# Designing a minibinder for a nesprin-1 spectrin repeat protein

The target is the nesprin-1 spectrin repeats region domain-containing protein from Rotaria magnacalcarata.

Target sequence: MEILNKKQGNLAQTEQLFQEYKRKIHDEKIIATIEGLLPELTRKAQNYGQLRKKDDQTSKGFNAYCECVRKTLKSAALDLKTKEHMLQETLDNWKVYLSSYDQLERWLNEGDQVLQRSSQEKLVSSNGFILNAVLSLK

Starting minibinder: SEKELRKELKKILYKLRAIVKYMMKMGHNSPEIIDLLRRIDEILAELSAADGDDDEELKKELEKEIDEKLDFN

Modelled complex:
């Protein structure tokens, strides 16, 4: 029962990990698109403000709006980068967990085979040929 | 020219607007993100007032461009 419950929990965690990987790909595209557009916004807004320099009040208001948009989007991109790093760390931990689980399974199987081989050696010295034939049919 | 700079700013802002809407669609709905859409629309309204143009077709075109870029590989 515990082994079956662990396998069911691992499957659910794997499905959750796949959904998080899909979100990671979408977040990377969002970040890249924002990072490509923000320098253009900054440069174009500065050029536009210079053309309108004769109206200081209007120029200050427009530049303040663009700067607010820039800072908010930069903060949002940073938040997405932080989430991406946390997700990558989660994925890396899962890789280690799955690899360790496979290694443990192999060690248990190898340990069982060594114990069976030692038992076969004792049985061979005392009539283990029939047991050996049955084991080799697997 | 000033009209050309307003047109380039509108294009950038409509693309950013589309990204913000996409972020909200994907569940990034913090109050700061929701307010960002309003702030972008305020800047676009100021630029459109100077031109007197109807930007609805440009807005839809750039929104479709961003949605396709972000939804498909």
């Amino acid at each position: 029962m515990e082994i079956l419950n662990k396998k069911q929990g691992n499957l659910a965690q794997t499905e959750q990990l796949f959904q998080e990987y899909k979100r990671k790909i979408h977040d990377e595209k969002i970040i890249a698109t924002i990072e490509g557009l923000l320098p253009e916004l900054t440069r174009k807004a500065q050029n536009y403000g210079q053309l309108r320099k004769k109206d200081d009040q209007t120029s200050k208001g427009f530049n303040a709006y663009c700067e607010c948009v820039r800072k908010t989007l930069k903060s949002a991109a940073l938040d997405l980068k932080t989430k991406e790093h946390m997700l990558q760390e989660t994925l890396d931990n899962w890789k280690v967990y799955l690899s360790s689980y496979d290694q443990l399974e192999r060690w248990l199987n190898e340990g069982d085979q060594v114990l069976q081989r030692s038992s076969q050696e004792k049985l061979v010295s005392s009539n283990g040929f029939i047991l050996n034939a049955v084991l080799s049919l697997k | 020219s000033e009209k050309e700079l307003r047109k380039e700013l509108k294009k950038i802002l409509y693309k950013l607007r589309a990204i913000v809407k996409y972020m909200m669609k994907m569940g990034h709905n913090s109050p700061e993100i929701i307010d960002l859409l309003r702030r972008i629309d305020e800047i676009l309204a100021e630029l459109s007032a100077a031109d007197g143009d109807d930007d609805e077709e440009l807005k839809k075109e750039l929104e479709k461009e961003i949605d396709e870029k972000l939804d498909f590989n």

Every structure and binding outcome here is a computational prediction, and none comes from an assay.

## 1. E2N

We begin with E2N on the binder: predicted binding is far down against the starting design. The binder's Glu2, at the start of helix 1, rests against the target's Tyr48. Asparagine is shorter and uncharged, and with it the model finds no reliable binding pose. That one contact hardly explains so large a drop. We keep the starting design.

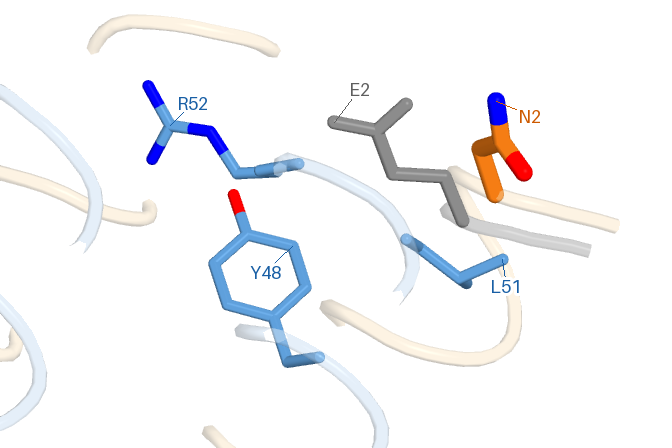
E2N, laid onto the earlier design's pose near the target's Tyr48, Leu51 and Arg52, with the old side chain gray, the new one orange and target residues blue. Each close-up shows one of several predicted models, with close polar atoms joined by dashes; the text follows the consensus of the predictions, so the two can differ.

## 2. M23V/L36F

I'd call M23V/L36F a heavy loser for predicted binding. The binder's Met23, in helix 1, lies on the target's Ile30, while its Leu36, in helix 2, meets Val69, Thr72 and Leu73. After the edits, the placement of the binder is uncertain. Valine may lack reach, or phenylalanine may crowd its site, but we can't separate the two. Neither stays.

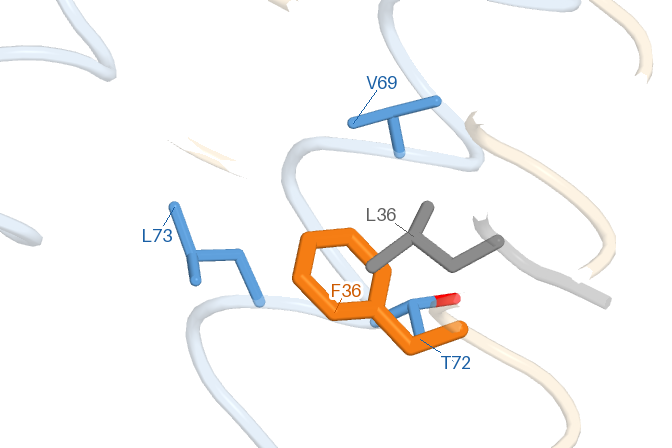
L36F beside the target's Val69, Thr72 and Leu73.

## 3. L47I

Given L47I, the model expects essentially unaltered binding. The binder's Leu47, in helix 2, touches the target's Tyr48 and Phe62. Isoleucine branches closer to the backbone and keeps only Phe62, so this contact with Tyr48 seems dispensable. With nothing gained, leucine stays.

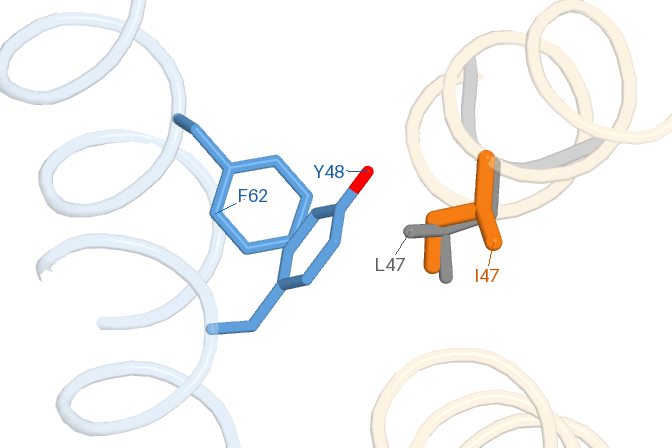
L47I with the target's Tyr48 and Phe62.

## 4. M23Y

The predicted outcome of M23Y for engaging the target is a loss. Tyrosine keeps methionine's contact with the target's Ile30 and also reaches Leu80. But look at the binder's loops: His28 loses its hold on the target's Asp27 and Leu80, and Phe72 loses a backbone hydrogen bond to Lys29. The rigid ring probably displaces neighbors that a flexible methionine accommodates. We leave it behind.

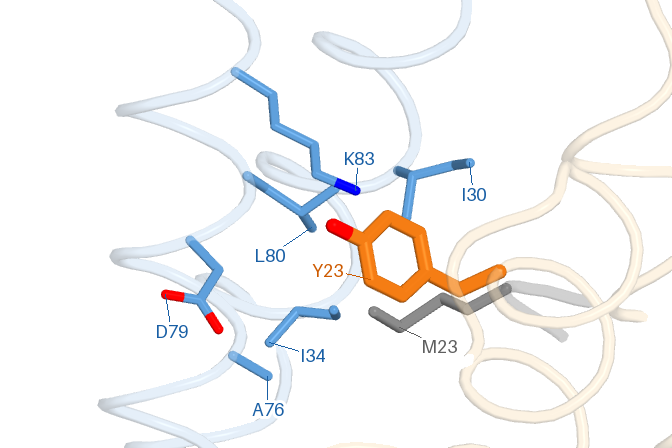
M23Y among target residues including Ile30, Ile34 and Leu80.

## 5. I12L

Looking at I12L, the predicted binding verdict is neutral. The binder's Ile12, midway along helix 1, sits against the target's Glu40, Leu41 and Lys44. Leucine trades Lys44 for Leu37, apparently an even exchange between hydrophobic side chains of equal size. We stay with isoleucine.

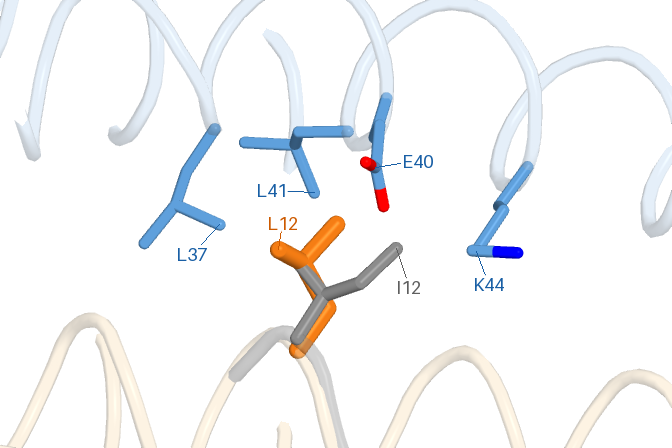
I12L with the target's Leu37, Glu40, Leu41 and Lys44.

## 6. R6Q

Incorporating R6Q should leave predicted affinity about where it is. Arginine and glutamine both lie against the target's Tyr48 from this spot in helix 1, which suggests the positive charge matters little. The starting sequence remains the best design so far.

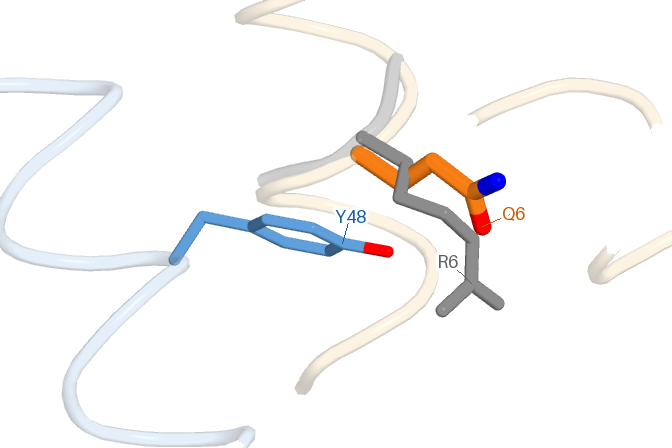
R6Q next to the target's Tyr48.

## 7. I19T

Now I19T on the binder: predicted binding is up against the best design so far. In helix 1, both isoleucine and threonine touch the target's Thr33 and Ile34, so the contacts don't explain the gain. Perhaps a smaller, more polar branched side chain is more comfortable beside Thr33. We carry I19T forward.

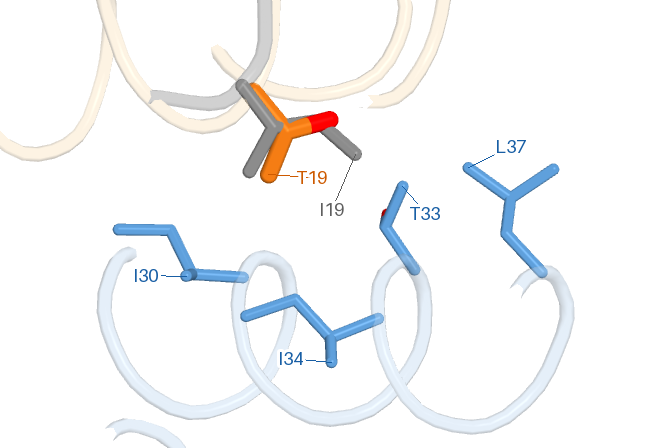
I19T facing the target's Ile30, Thr33, Ile34 and Leu37.

## 8. D71N

I'd call D71N neutral for predicted binding. The binder's Asp71, in the tail, only grazes the target's His26 and Lys29, and asparagine grazes just His26. The binder's Thr19 also slips off the target's Ile34. Removing this peripheral charge seems to matter little, and we don't adopt the edit.

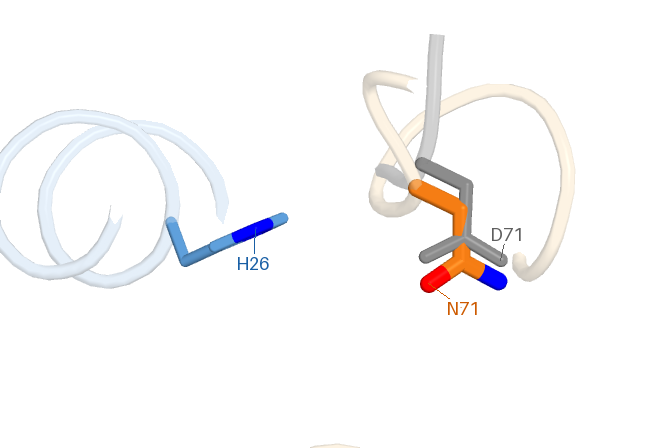
D71N near the target's His26.

## 9. M23I/I43H

Given M23I/I43H, the model expects greatly diminished binding. Isoleucine at 23 keeps the target's Ile30 and adds Leu80. In helix 2, histidine at 43 keeps Phe62 and Tyr65 but loses Cys66. Elsewhere, the binder's Tyr22 and His28 lose their hydrogen bonds to the target, and its Ile40 leaves the target's Val69.

A polar ring plausibly suits that largely hydrophobic patch poorly, but either edit could be responsible. We discard both.

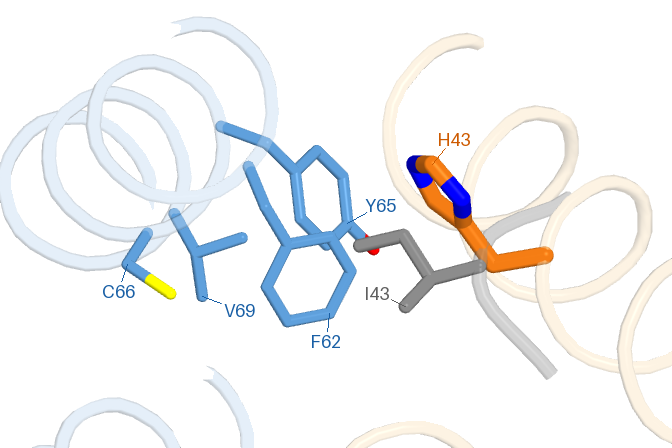
I43H with the target's Phe62, Tyr65, Cys66 and Val69.

## 10. D71Q

For D71Q, the predicted outcome is no real change in target engagement. Glutamine is longer than the binder's aspartate, yet it only brushes the target's His26 and gives up the faint contact with Lys29. As with asparagine, the position seems too marginal to count. Asp71 stays.

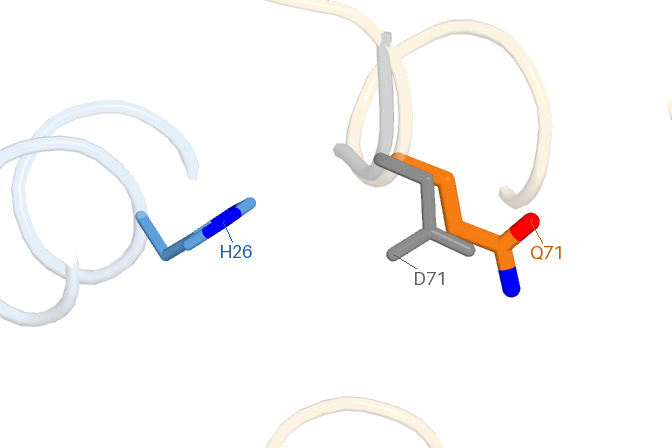
D71Q near the target's His26.

## 11. Y22K

Looking at Y22K, the modelled verdict on binding is neutral. The binder's Tyr22, late in helix 1, hydrogen-bonds to the target's His26 and leans on Ile30. Lysine makes no lasting contact, and the binder's Leu70 also loses its backbone hydrogen bond to His26. These interactions evidently look more important than the prediction finds them. We keep tyrosine.

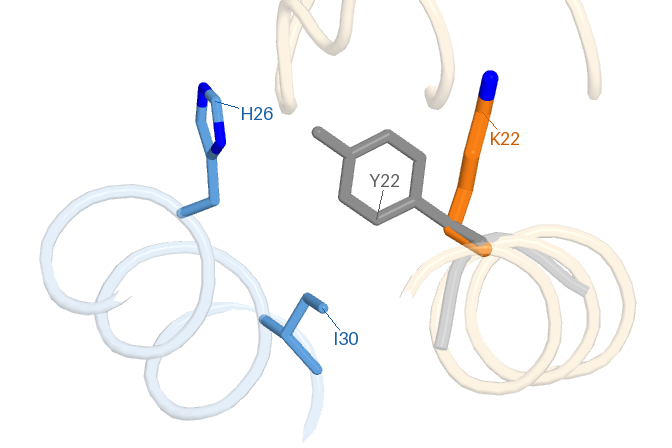
Y22K beside the target's His26 and Ile30.

## 12. I43L

Incorporating I43L is predicted to boost affinity. Leucine touches the same target residues as isoleucine: Phe62, Tyr65 and Cys66. The difference is nearby. The binder's Glu42 now lies against Tyr65 and hydrogen-bonds to it, and its Glu46 meets Phe62, although its Thr19 loses the target's Ile34.

My inference is that leucine, which favors helices and preserves the hydrophobic character, lets helix 2 settle better. I43L joins I19T in the best design so far.

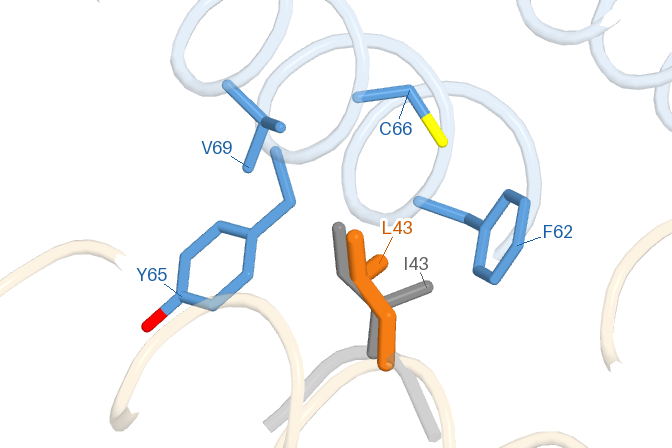
I43L against the target's Phe62, Tyr65, Cys66 and Val69.

## 13. H28Y

With H28Y on the binder, predicted binding is flat against the best design so far. His28, in the loop after helix 1, hydrogen-bonds to the target's Asp27 and touches Leu80. Tyrosine does both and adds packing and a hydrogen bond with Arg23, while the binder's Leu5 loses the target's Leu51. More contacts at this end bring no net benefit, so histidine stays.

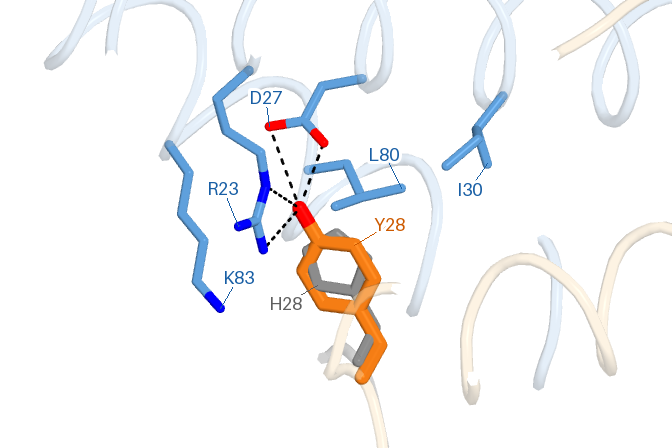
H28Y among target residues including Arg23, Asp27 and Leu80.

## 14. L13M/R38L

I'd call L13M/R38L a loser for predicted binding. In helix 1, methionine keeps leucine's contact with the target's Leu41. In helix 2, Arg38 only skims the target's Tyr65, and leucine there has no stable contact. The binder's Leu43 gains the target's Val69, but its Glu42 lets go of Tyr65 entirely.

Arg38 may help position Glu42, one helical turn away, though this candidate can't tell us which edit costs us. Both are dropped.

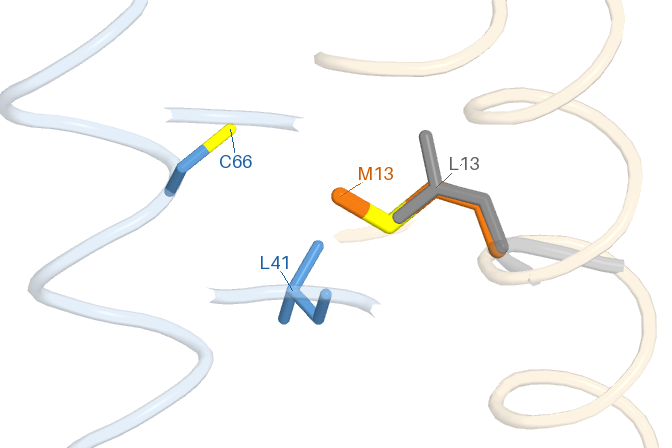
L13M with the target's Leu41 and Cys66.

## 15. E2K

Given E2K, the model expects about the same binding. Lysine gives up glutamate's contact with the target's Tyr48, touches Leu51 and forms a salt bridge with Asp55. So this binder position doesn't need a negative charge. Length might be what glutamate and lysine offer over asparagine, although that candidate had a different background. We retain Glu2.

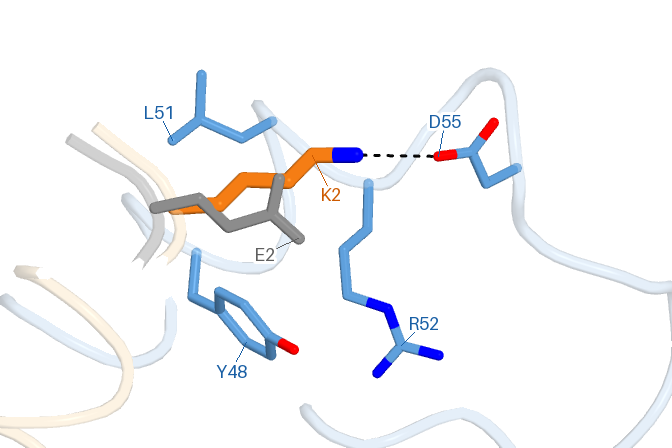
E2K near the target's Tyr48, Leu51, Arg52 and Asp55.

## 16. V20A

The computed outcome of V20A for target engagement is no appreciable change. The binder's Val20, in helix 1, just reaches the target's Leu73, and alanine falls short. The binder's Leu70 also loses its backbone hydrogen bond to the target's His26. Neither interaction seems to contribute much here, and we keep valine.

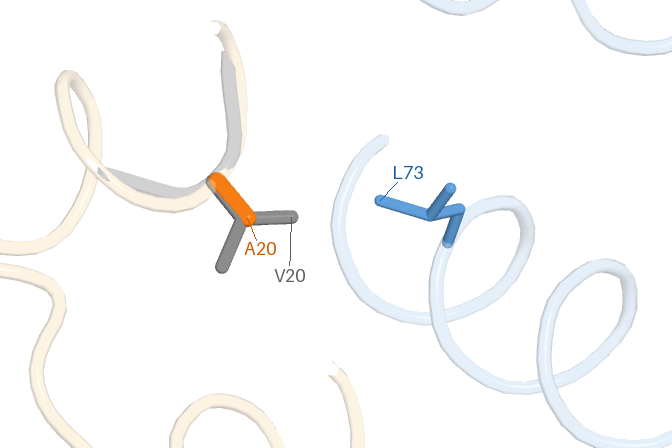
V20A opposite the target's Leu73.

## 17. L36A/R39K

Looking at L36A/R39K, the predicted binding verdict is favorable. Both edits sit in helix 2. Alanine at 36 gives up the target's Val69 and Leu73, keeping Thr72. Lysine at 39 keeps arginine's contact with Cys68 and adds Tyr65.

Now watch the binder's helix 1. Thr19 and Met23 gain the target's Ile34, and Val20 comes to rest on Leu73. In exchange, the binder's Leu16 loses Leu73 and its Glu46 loses Phe62. Less bulk at 36 may let the helices seat differently, which would also fit the drop with phenylalanine, but neither was tested alone. We carry both edits forward.

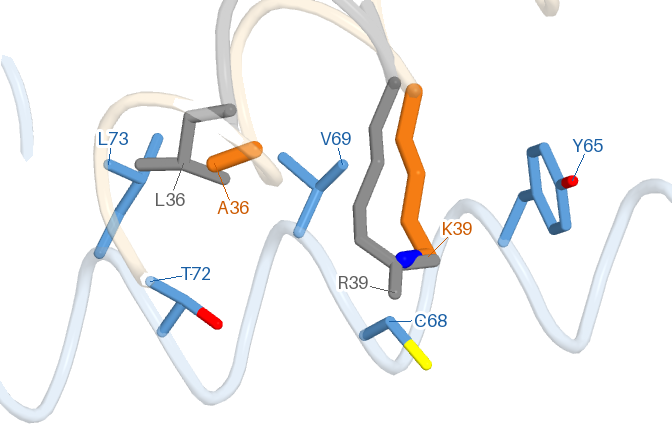
L36A/R39K with the target's Tyr65, Cys68, Val69, Thr72 and Leu73.

## 18. E42Q

Incorporating E42Q is not expected to alter affinity much. Like glutamate, glutamine in helix 2 lies against the target's Tyr65 and hydrogen-bonds to it, and the binder's Glu46 regains the target's Phe62. The interaction with Tyr65 appears to need a polar partner rather than a charge. Glu42 stays.

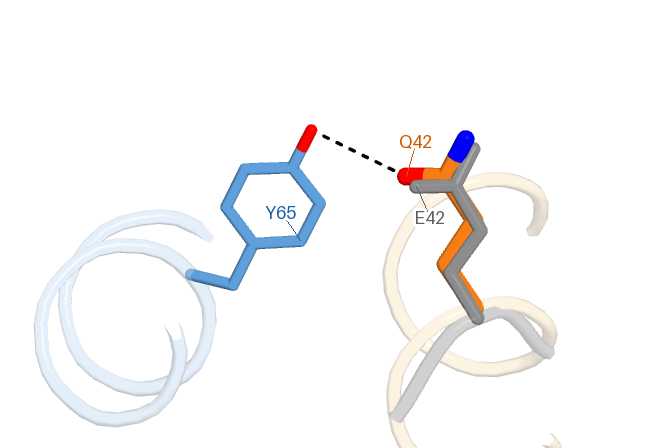
E42Q beside the target's Tyr65.

So the best design overall carries I19T/L36A/R39K/I43L. Its predicted binding is far better than the starting design's, and its interface is modelled with confidence.

Final minibinder: SEKELRKELKKILYKLRATVKYMMKMGHNSPEIIDALRKIDELLAELSAADGDDDEELKKELEKEIDEKLDFN

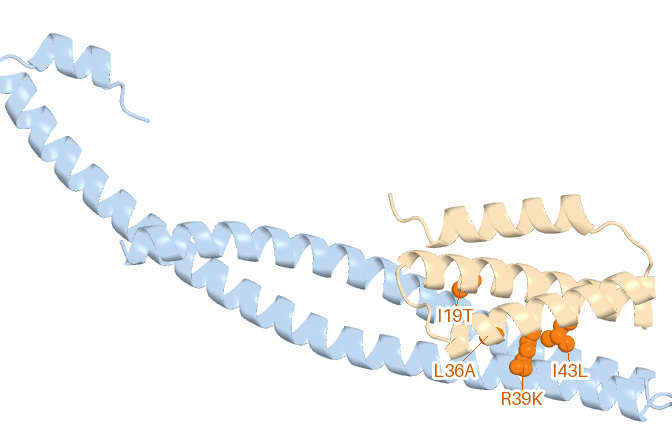
The final complex, with the target pale blue, the binder pale orange and the side chains that differ from the start as orange spheres.

What does this target want? The predictions favor two helices laid against its largely hydrophobic surface. In the binder's helix 1, Leu5, Leu9, Ile12, Leu13 and Leu16 cover the target from Tyr48 back to Leu37, though few were probed. Further along, they favor threonine at 19 and flexible methionine at 23, by the target's Thr33, Ile34 and Ile30.

In helix 2, they favor leucine at 43 against the target's Phe62, Tyr65 and Cys66, flanked by aliphatic side chains at 40 and 47. They also favor a hydrogen-bonding side chain at 42 for Tyr65, and small alanine at 36 paired with lysine at 39. Binder positions 6, 22, 28 and 71 tolerate the replacements we tried.

The predictions argue against asparagine at 2 and tyrosine at 23, and against M23V/L36F, M23I/I43H and L13M/R38L as pairs. Above all, they favor side chains that let their neighbors sit well, since adding a contact does not by itself improve predicted binding.